Substitutions in an antibody Fv against a DUF433 domain-containing protein

The target is a DUF433 domain-containing protein from Anaerolineales, possibly just one domain of it. The structures here are computed, and every outcome reflects a predicted interface score rather than a measured affinity.

Target sequence: MTQQIQVTLVSGAPIKGLVESALRSELKMIELSLGKVERVLKAFEQKYGMNTIEFYRRLTEDELQETLDFIEWAGEYKTLLRLQEKRRALQEIQFAN

Starting Fv: VH: EVQLVESGGGLVQPGGSLRLSCAASGFSVSDSNIHWVRQAPGKGLEWVGALYDLGEALYNSNLKSRFTISRDTSKNTVYLQMNSLRAEDTAVYYCARGLSRRGKGKRYYWGQGTLVTVSS VL: DIQMTQSPSSLSASVGDRVTITCRASESIKNYLSWYQQKPGKAPKLLIYNAKKLASGVPSRFSGSGSGTDFTLTISSLQPEDFATYYCKQSNNSHRTFGQGTKVEIK

The two are predicted to dock like this:
Amino acid sequence: MTQQIQVTLVSGAPIKGLVESALRSELKMIELSLGKVERVLKAFEQKYGMNTIEFYRRLTEDELQETLDFIEWAGEYKTLLRLQEKRRALQEIQFAN
Amino acid sequence: EVQLVESGGGLVQPGGSLRLSCAASGFSVSDSNIHWVRQAPGKGLEWVGALYDLGEALYNSNLKSRFTISRDTSKNTVYLQMNSLRAEDTAVYYCARGLSRRGKGKRYYWGQGTLVTVSS
Amino acid sequence: DIQMTQSPSSLSASVGDRVTITCRASESIKNYLSWYQQKPGKAPKLLIYNAKKLASGVPSRFSGSGSGTDFTLTISSLQPEDFATYYCKQSNNSHRTFGQGTKVEIK
């Protein structure tokens, strides 16, 4: 489903470049955050010898006793997924003339 | 009350496709892990795959190329898409809600199953 | 794939008997094992998870033991309603596998 929005400044000044710059900046911040989250996830995977998807499955199916590390690991995984979805959504934005 | 109802089973020719539905009530499919398990007539149980609360799917490695699990949260329904069906896919297909750390008790909830018959 | 082998394939026992069913994995699955009961024409029911933890609503006569590759389901005093087929399932890897089942018949 394609959504369109109109953005108008009260002064009538052109805003397309400002909006485009804000979107590029947000995408850059998301990429930096993804890099940090991925490094944290990799560290947990190495420490416990388990990939993150399998870890999350076991945790949600009550196969692992909850620890502070496991709470943090699950939180970082959820953050990864949220960031990936946000990146995907922003990358789909197209500017109309 | 938690309930799962499978539908979409029936007779299909080899090479055909079929989509099974697992309609859930009493809980949200987006907050749960939903498994598909099948049982050929007179045989044991075979795990088909699962869709986890955050949207990741796991599959039986022998079925992964032909089977896809998805959901529609607006209909509170999980789907099993089966392609390139073979005679050995003939089975009763169950969906089940798996265990939850924060759920109400440690129990799987199962549907009654839907029969898929793959025959010329 | 991790193969799960159950013993025996079937057994007959009297009400009140102690029944033991074993499940052996082809490689270590740690404690990632569950036991299910299935009565004819019905969906399976979870009995035991994490090798030893009793599921909700399951009578205390059921217990699980073992770790690694060798696991046991025990019914301490068999009841008429325990006539069923029992399955173990491993969840140590992404491709879950069931054992072939053990049919328990009441004499």

Residues marked HC (heavy chain) or LC (light chain) belong to the antibody, and unmarked residues to the target. Numbering is sequential along each chain rather than following an antibody scheme.

The starting design straddles a helical stretch ending at Glu61 and the acidic loop after it. In CDR-H2, HC Leu54 rests against Tyr56, Tyr77, Lys78 and Leu81, while HC Asp53 hydrogen-bonds to Tyr56. HC Asn33 bonds to Thr60, and HC His35 and HC Tyr52 to Glu61. From CDR-H3, HC Arg101 forms a salt bridge with Glu66, and HC Lys106 with Asp62. The light chain covers Arg57, Arg58, Asp62 and Glu63. Each mutant is compared with the parent sequence, meaning the best design so far.

Mutant 1. HC L99I and LC R96Q alter both CDR3 loops, where HC Leu99 lies against Glu61 and LC Arg96 against Arg57. The mutant is predicted to bind better and becomes the parent sequence. Both new side chains only graze the target, but HC Glu56 now reaches Ile53 and LC Lys53 bonds to the Asp62 backbone. Removing a positive charge beside Arg57 plausibly relieves repulsion, though neither substitution is tested alone.

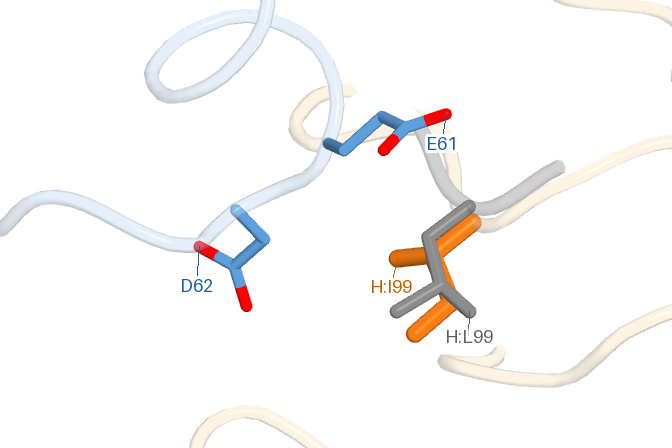
HC L99I near Glu61 and Asp62, with the old side chain gray, the new one orange and target residues blue. The close-ups each come from a single predicted structure, whose polar contacts are dashed; the text follows the consensus of the predictions, so the two can differ.

Mutant 2. HC L54Y enlarges the leucine lying among Tyr56, Tyr77, Lys78 and Leu81, and LC N92Q lengthens an asparagine that hydrogen-bonds to Arg58. The pair scores far below the parent sequence and is dropped. The model cannot place the antibody reliably, so there are no new contacts to read. Tyrosine may be too bulky for the leucine's site, but the glutamine could also be responsible.

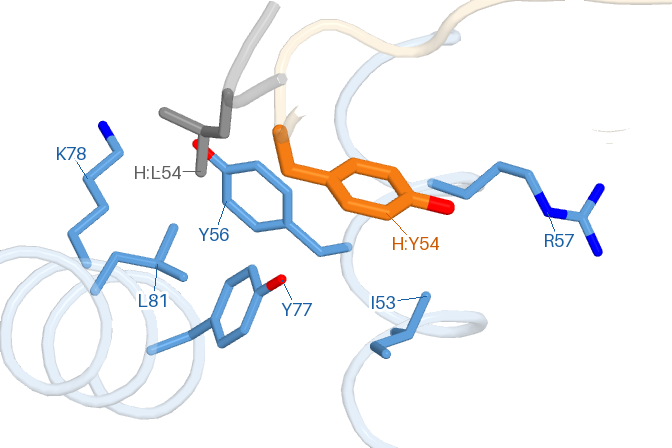
HC L54Y with Tyr56, Tyr77, Lys78 and Leu81.

Mutant 3. HC N33L replaces a polar residue now only lightly touching Thr60 and Glu61, while LC Y32D replaces a ring lying against Arg58 and Glu63. Predicted binding is far worse, and neither is kept. Again no trustworthy arrangement emerges. Aspartate would trade a broad contact surface for a negative charge near Glu63, and leucine cannot hydrogen-bond with its side chain, so either might do harm.

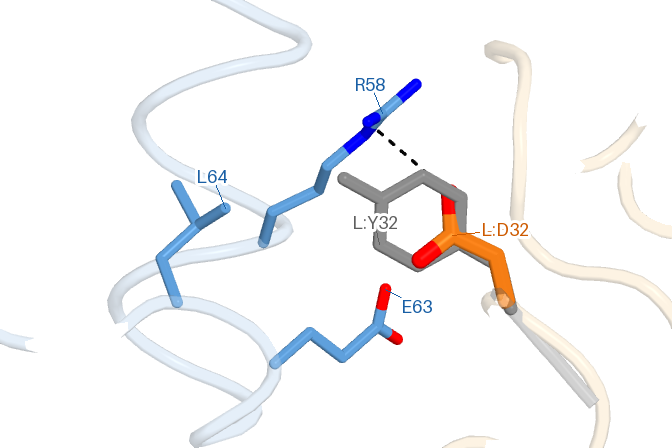
LC Y32D beside Arg58, Glu63 and Leu64.

Mutant 4. LC S91T adds a methyl group to a CDR-L3 serine that bonds to Glu63 and, through its backbone, to Arg58. The score is essentially unchanged, so the parent sequence stands. Threonine keeps the Glu63 bond and engages Arg57 in place of Arg58, while HC Tyr52 loses its bond to Glu61. The retained hydroxyl probably explains why the swap is tolerated.

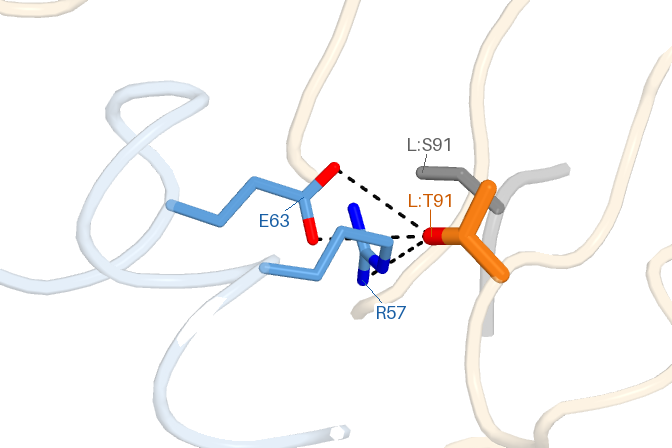
LC S91T with Arg57 and Glu63.

Mutant 5. HC Y52M removes a CDR-H2 tyrosine that leans on Arg57 and Glu61 and hydrogen-bonds to the latter. This mutant scores above the parent sequence and replaces it. Methionine settles against Tyr56 and Arg57, HC Asn33 takes up a bond to Glu61, and HC Glu56 reaches Leu81. A flexible nonpolar chain seems to fit this helix face better than a rigid ring, with Glu61 still finding polar partners.

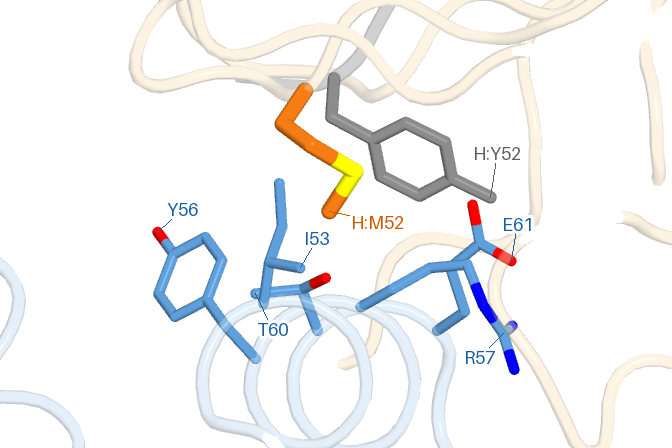
HC Y52M among Tyr56, Arg57, Thr60 and Glu61.

Mutant 6. LC Y49K changes a framework tyrosine that covers and bonds to Asp62, and LC N93D changes a residue at the fringe of Glu54 and Arg58. The mutant is predicted to bind worse and is set aside. The lysine lies against Glu61 and Glu63 instead of Asp62, and the aspartate stays peripheral. HC Arg101 also loses its bonds to the backbone of Leu59 and Thr60. Losing the tyrosine's hold on the loop is the likelier cause, though it is not isolated.

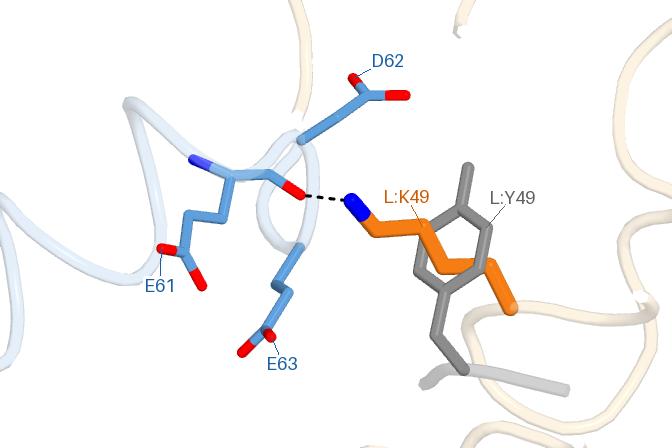
LC Y49K near Glu61, Asp62 and Glu63.

Mutant 7. HC L54F puts a ring in place of the leucine touching Tyr56, Tyr77, Lys78 and Leu81. It comes with LC S94N, at a serine whose backbone bonds to Glu54. Together they score below the parent sequence, which is retained. The asparagine keeps that bond and adds contact with Glu54. Phenylalanine keeps Lys78 and Leu81 but leaves both tyrosines for Arg82, suggesting, as mutant 2 does, that an aromatic ring fits poorly here.

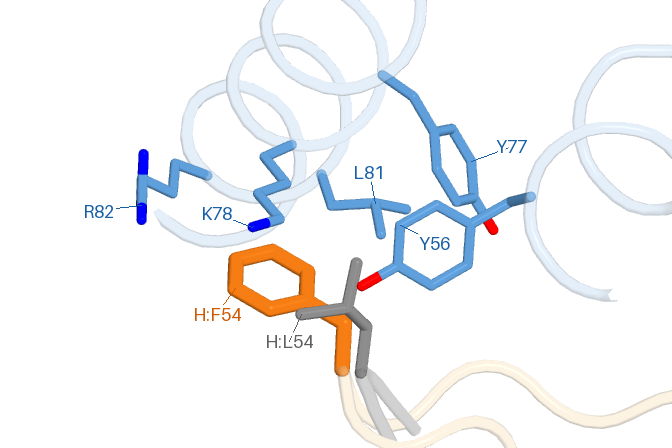
HC L54F with Tyr56, Tyr77, Lys78, Leu81 and Arg82.

Mutant 8. LC N92D and LC S94R introduce charges at residues whose backbones bond to Arg58 and Glu54, respectively. Predicted binding is about level, and neither is adopted. Both backbone bonds survive, the aspartate forms a salt bridge with Arg58, and the arginine lies against Glu54. The added pairing may do little more than repay the cost of taking charged groups out of water.

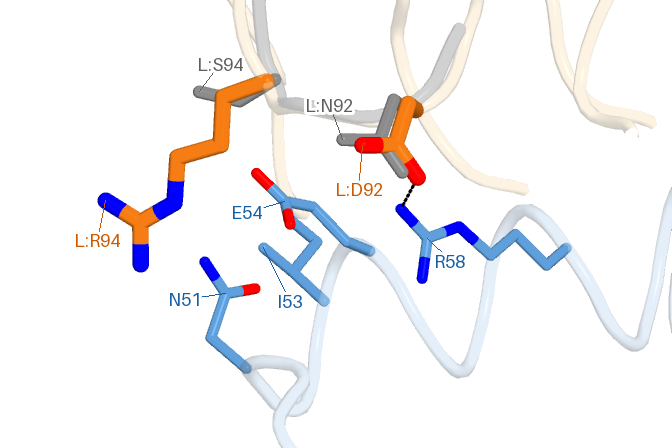
LC N92D and LC S94R near Glu54 and Arg58.

Mutant 9. HC K106H and LC Y49R both concern Asp62, which the lysine only brushes and the tyrosine covers and bonds to. The result falls below the parent sequence and is not carried forward. The histidine contacts Asp62, and the new arginine gives it a salt bridge and a bond to its backbone. However, HC Arg101 also turns to Asp62, giving up Glu66 and its packing with Thr60. Drawing positive charge onto one aspartate may cost more than it gains, though the two substitutions cannot be separated.

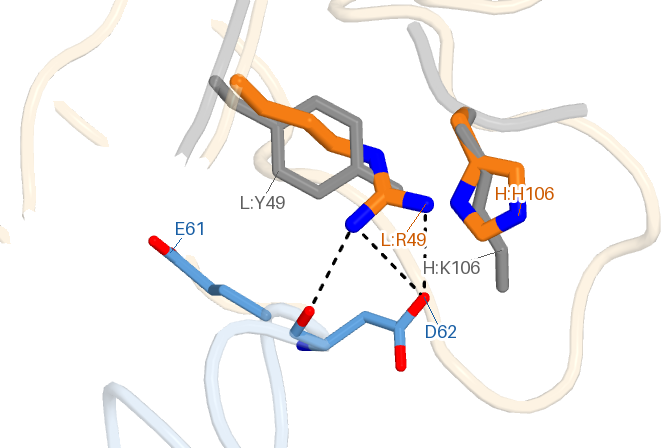
LC Y49R and HC K106H around Glu61 and Asp62.

Mutant 10. LC A55G trims a CDR-L2 alanine that makes no lasting contact with the target. The score holds steady, and the alanine stays. Glycine is equally out of reach, which probably accounts for the lack of effect, although HC Arg101 loses some contact with Glu66.

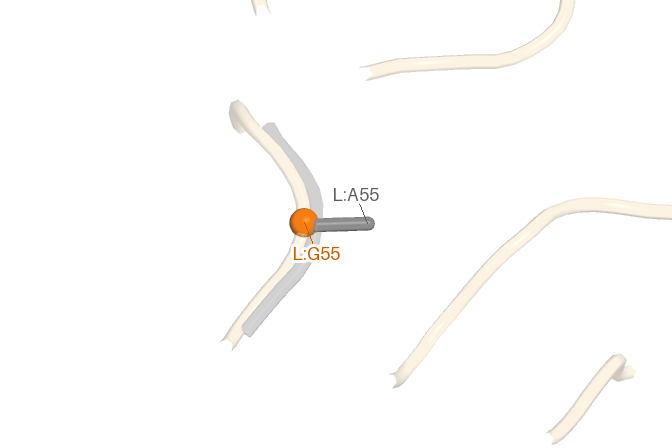
LC A55G, with no target residue close enough to be drawn.

Mutant 11. HC Y108V shrinks a CDR-H3 tyrosine that skims Glu61, and LC S91T alters a serine now hydrogen-bonded to Arg57. The combination is predicted to bind better and becomes the parent sequence. Valine is clear of the target, while threonine holds Arg57 through its backbone and bonds to Glu63. The bonds from LC Lys53 to Asp62 and LC Ser94 to Glu54 disappear, so the contacts do not readily explain the gain. LC S91T was neutral alone, but on an earlier parent sequence, which leaves the credit unresolved.

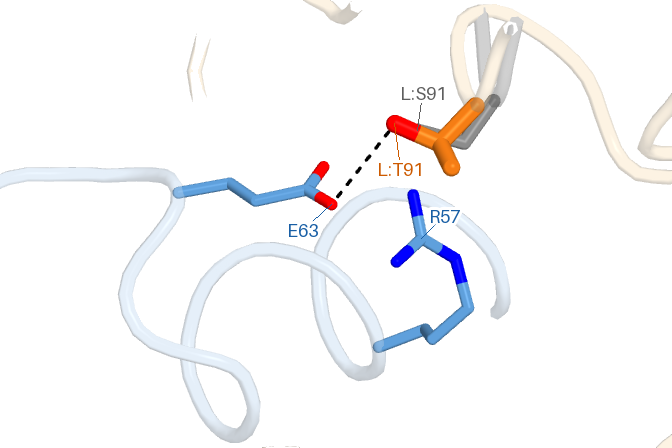
LC S91T with Arg57 and Glu63.

Mutant 12. HC G105V adds a side chain at a CDR-H3 position away from the target, and LC S94E changes a serine loosely adjoining Asn51 and Glu54. The mutant scores on a par with the parent sequence and is not taken up. Valine stays out of contact, and glutamate regains the backbone bond to Glu54. That bond also forms with serine, asparagine and arginine, so side-chain identity seems to matter little here.

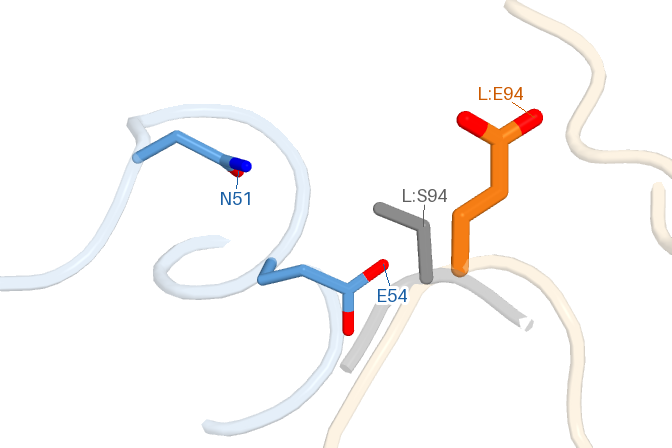
LC S94E beside Asn51 and Glu54.

Mutant 13. HC M52Y restores tyrosine where methionine touches Tyr56 and Arg57, and HC E56P replaces a glutamate lying along Ile53 and Leu81. Predicted binding is worse, so both are discarded. Tyrosine recovers its Glu61 bond but loses Tyr56, and proline reaches only Ile53. HC Leu54 also slips from Tyr77, and HC Asn33 loses its Thr60 bond. Both substitutions may loosen the fit of CDR-H2.

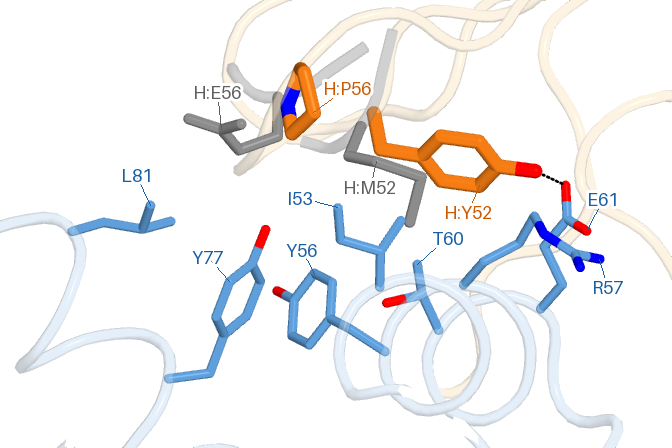
HC M52Y and HC E56P with Ile53, Tyr56, Arg57, Glu61 and Leu81.

Mutant 14. HC M52Y, again replacing the methionine against Tyr56 and Arg57, is paired with HC S100N, at a serine just within reach of Thr60. This mutant scores below the parent sequence and is dropped. The asparagine remains marginal. Tyrosine again favors Glu61 over Tyr56, while HC Asn33 loses its Thr60 bond, HC Glu56 leaves Leu81 and HC Leu58 leaves Ile53. The recurring pattern suggests that the ring displaces its neighbors.

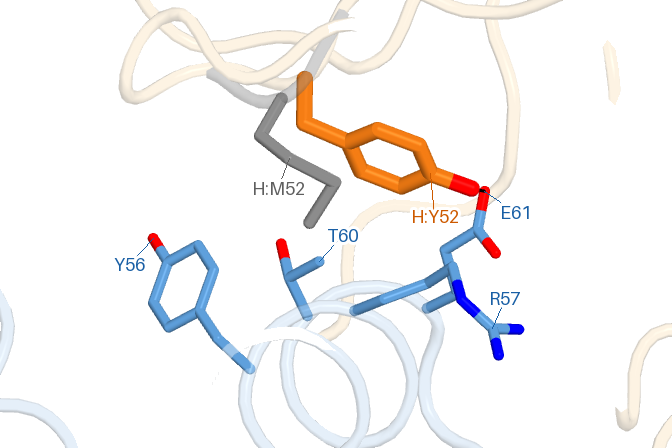
HC M52Y with Tyr56, Arg57, Thr60 and Glu61.

Mutant 15. HC S100N is made alone, at the serine that grazes Thr60. Predicted binding does not appreciably change, and the parent sequence stays. Asparagine touches Thr60 just as lightly, which points to HC M52Y as the cause of the decline in mutant 14.

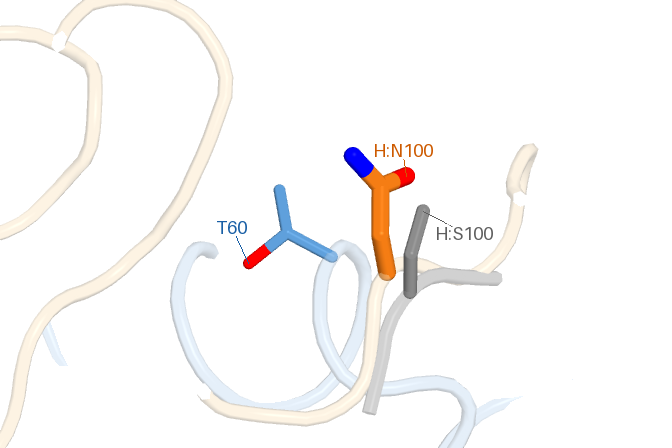
HC S100N beside Thr60.

The best design overall is mutant 11, carrying HC Y52M, HC L99I, HC Y108V, LC S91T and LC R96Q. It is predicted to bind far better than the starting design, though confidence in its modelled interface is only moderate.

Final Fv: VH: EVQLVESGGGLVQPGGSLRLSCAASGFSVSDSNIHWVRQAPGKGLEWVGALMDLGEALYNSNLKSRFTISRDTSKNTVYLQMNSLRAEDTAVYYCARGISRRGKGKRVYWGQGTLVTVSS VL: DIQMTQSPSSLSASVGDRVTITCRASESIKNYLSWYQQKPGKAPKLLIYNAKKLASGVPSRFSGSGSGTDFTLTISSLQPEDFATYYCKQTNNSHQTFGQGTKVEIK

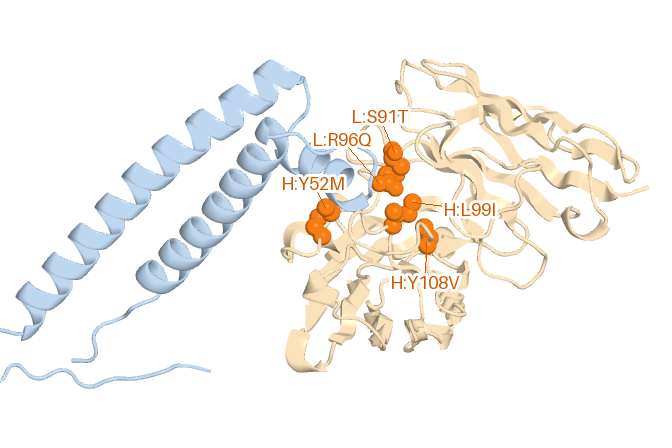
The final complex, with the target pale blue, the antibody pale orange and side chains that differ from the start as orange spheres.

On the helical surface formed by Ile53, Tyr56, Arg57, Tyr77, Lys78 and Leu81, the predictions favor nonpolar side chains without rings at HC 52 and HC 54. Methionine at HC 52 is the best-supported choice, while the case for leucine at HC 54 rests on paired substitutions. HC Asp53, HC Glu56 and HC Leu58 complete this patch.

From Thr60 through the acidic loop, the favored design supplies polar partners: HC Asn33 and HC His35 for Glu61, and HC Arg101 spanning the Leu59 and Thr60 backbone and Glu66. It keeps LC Tyr49 on Asp62, LC Tyr32 across Arg58 and Glu63, and a small hydroxyl side chain at LC 91. Near Arg57, it has neutral glutamine at LC 96.

The predictions argue against aromatic rings at HC 52 and HC 54, basic replacements for LC Tyr49, and the combination of HC N33L with LC Y32D. Added salt bridges bring no predicted gain in these mutants, and the changes tried at LC 55, LC 94, HC 100 and HC 105 appear to offer little.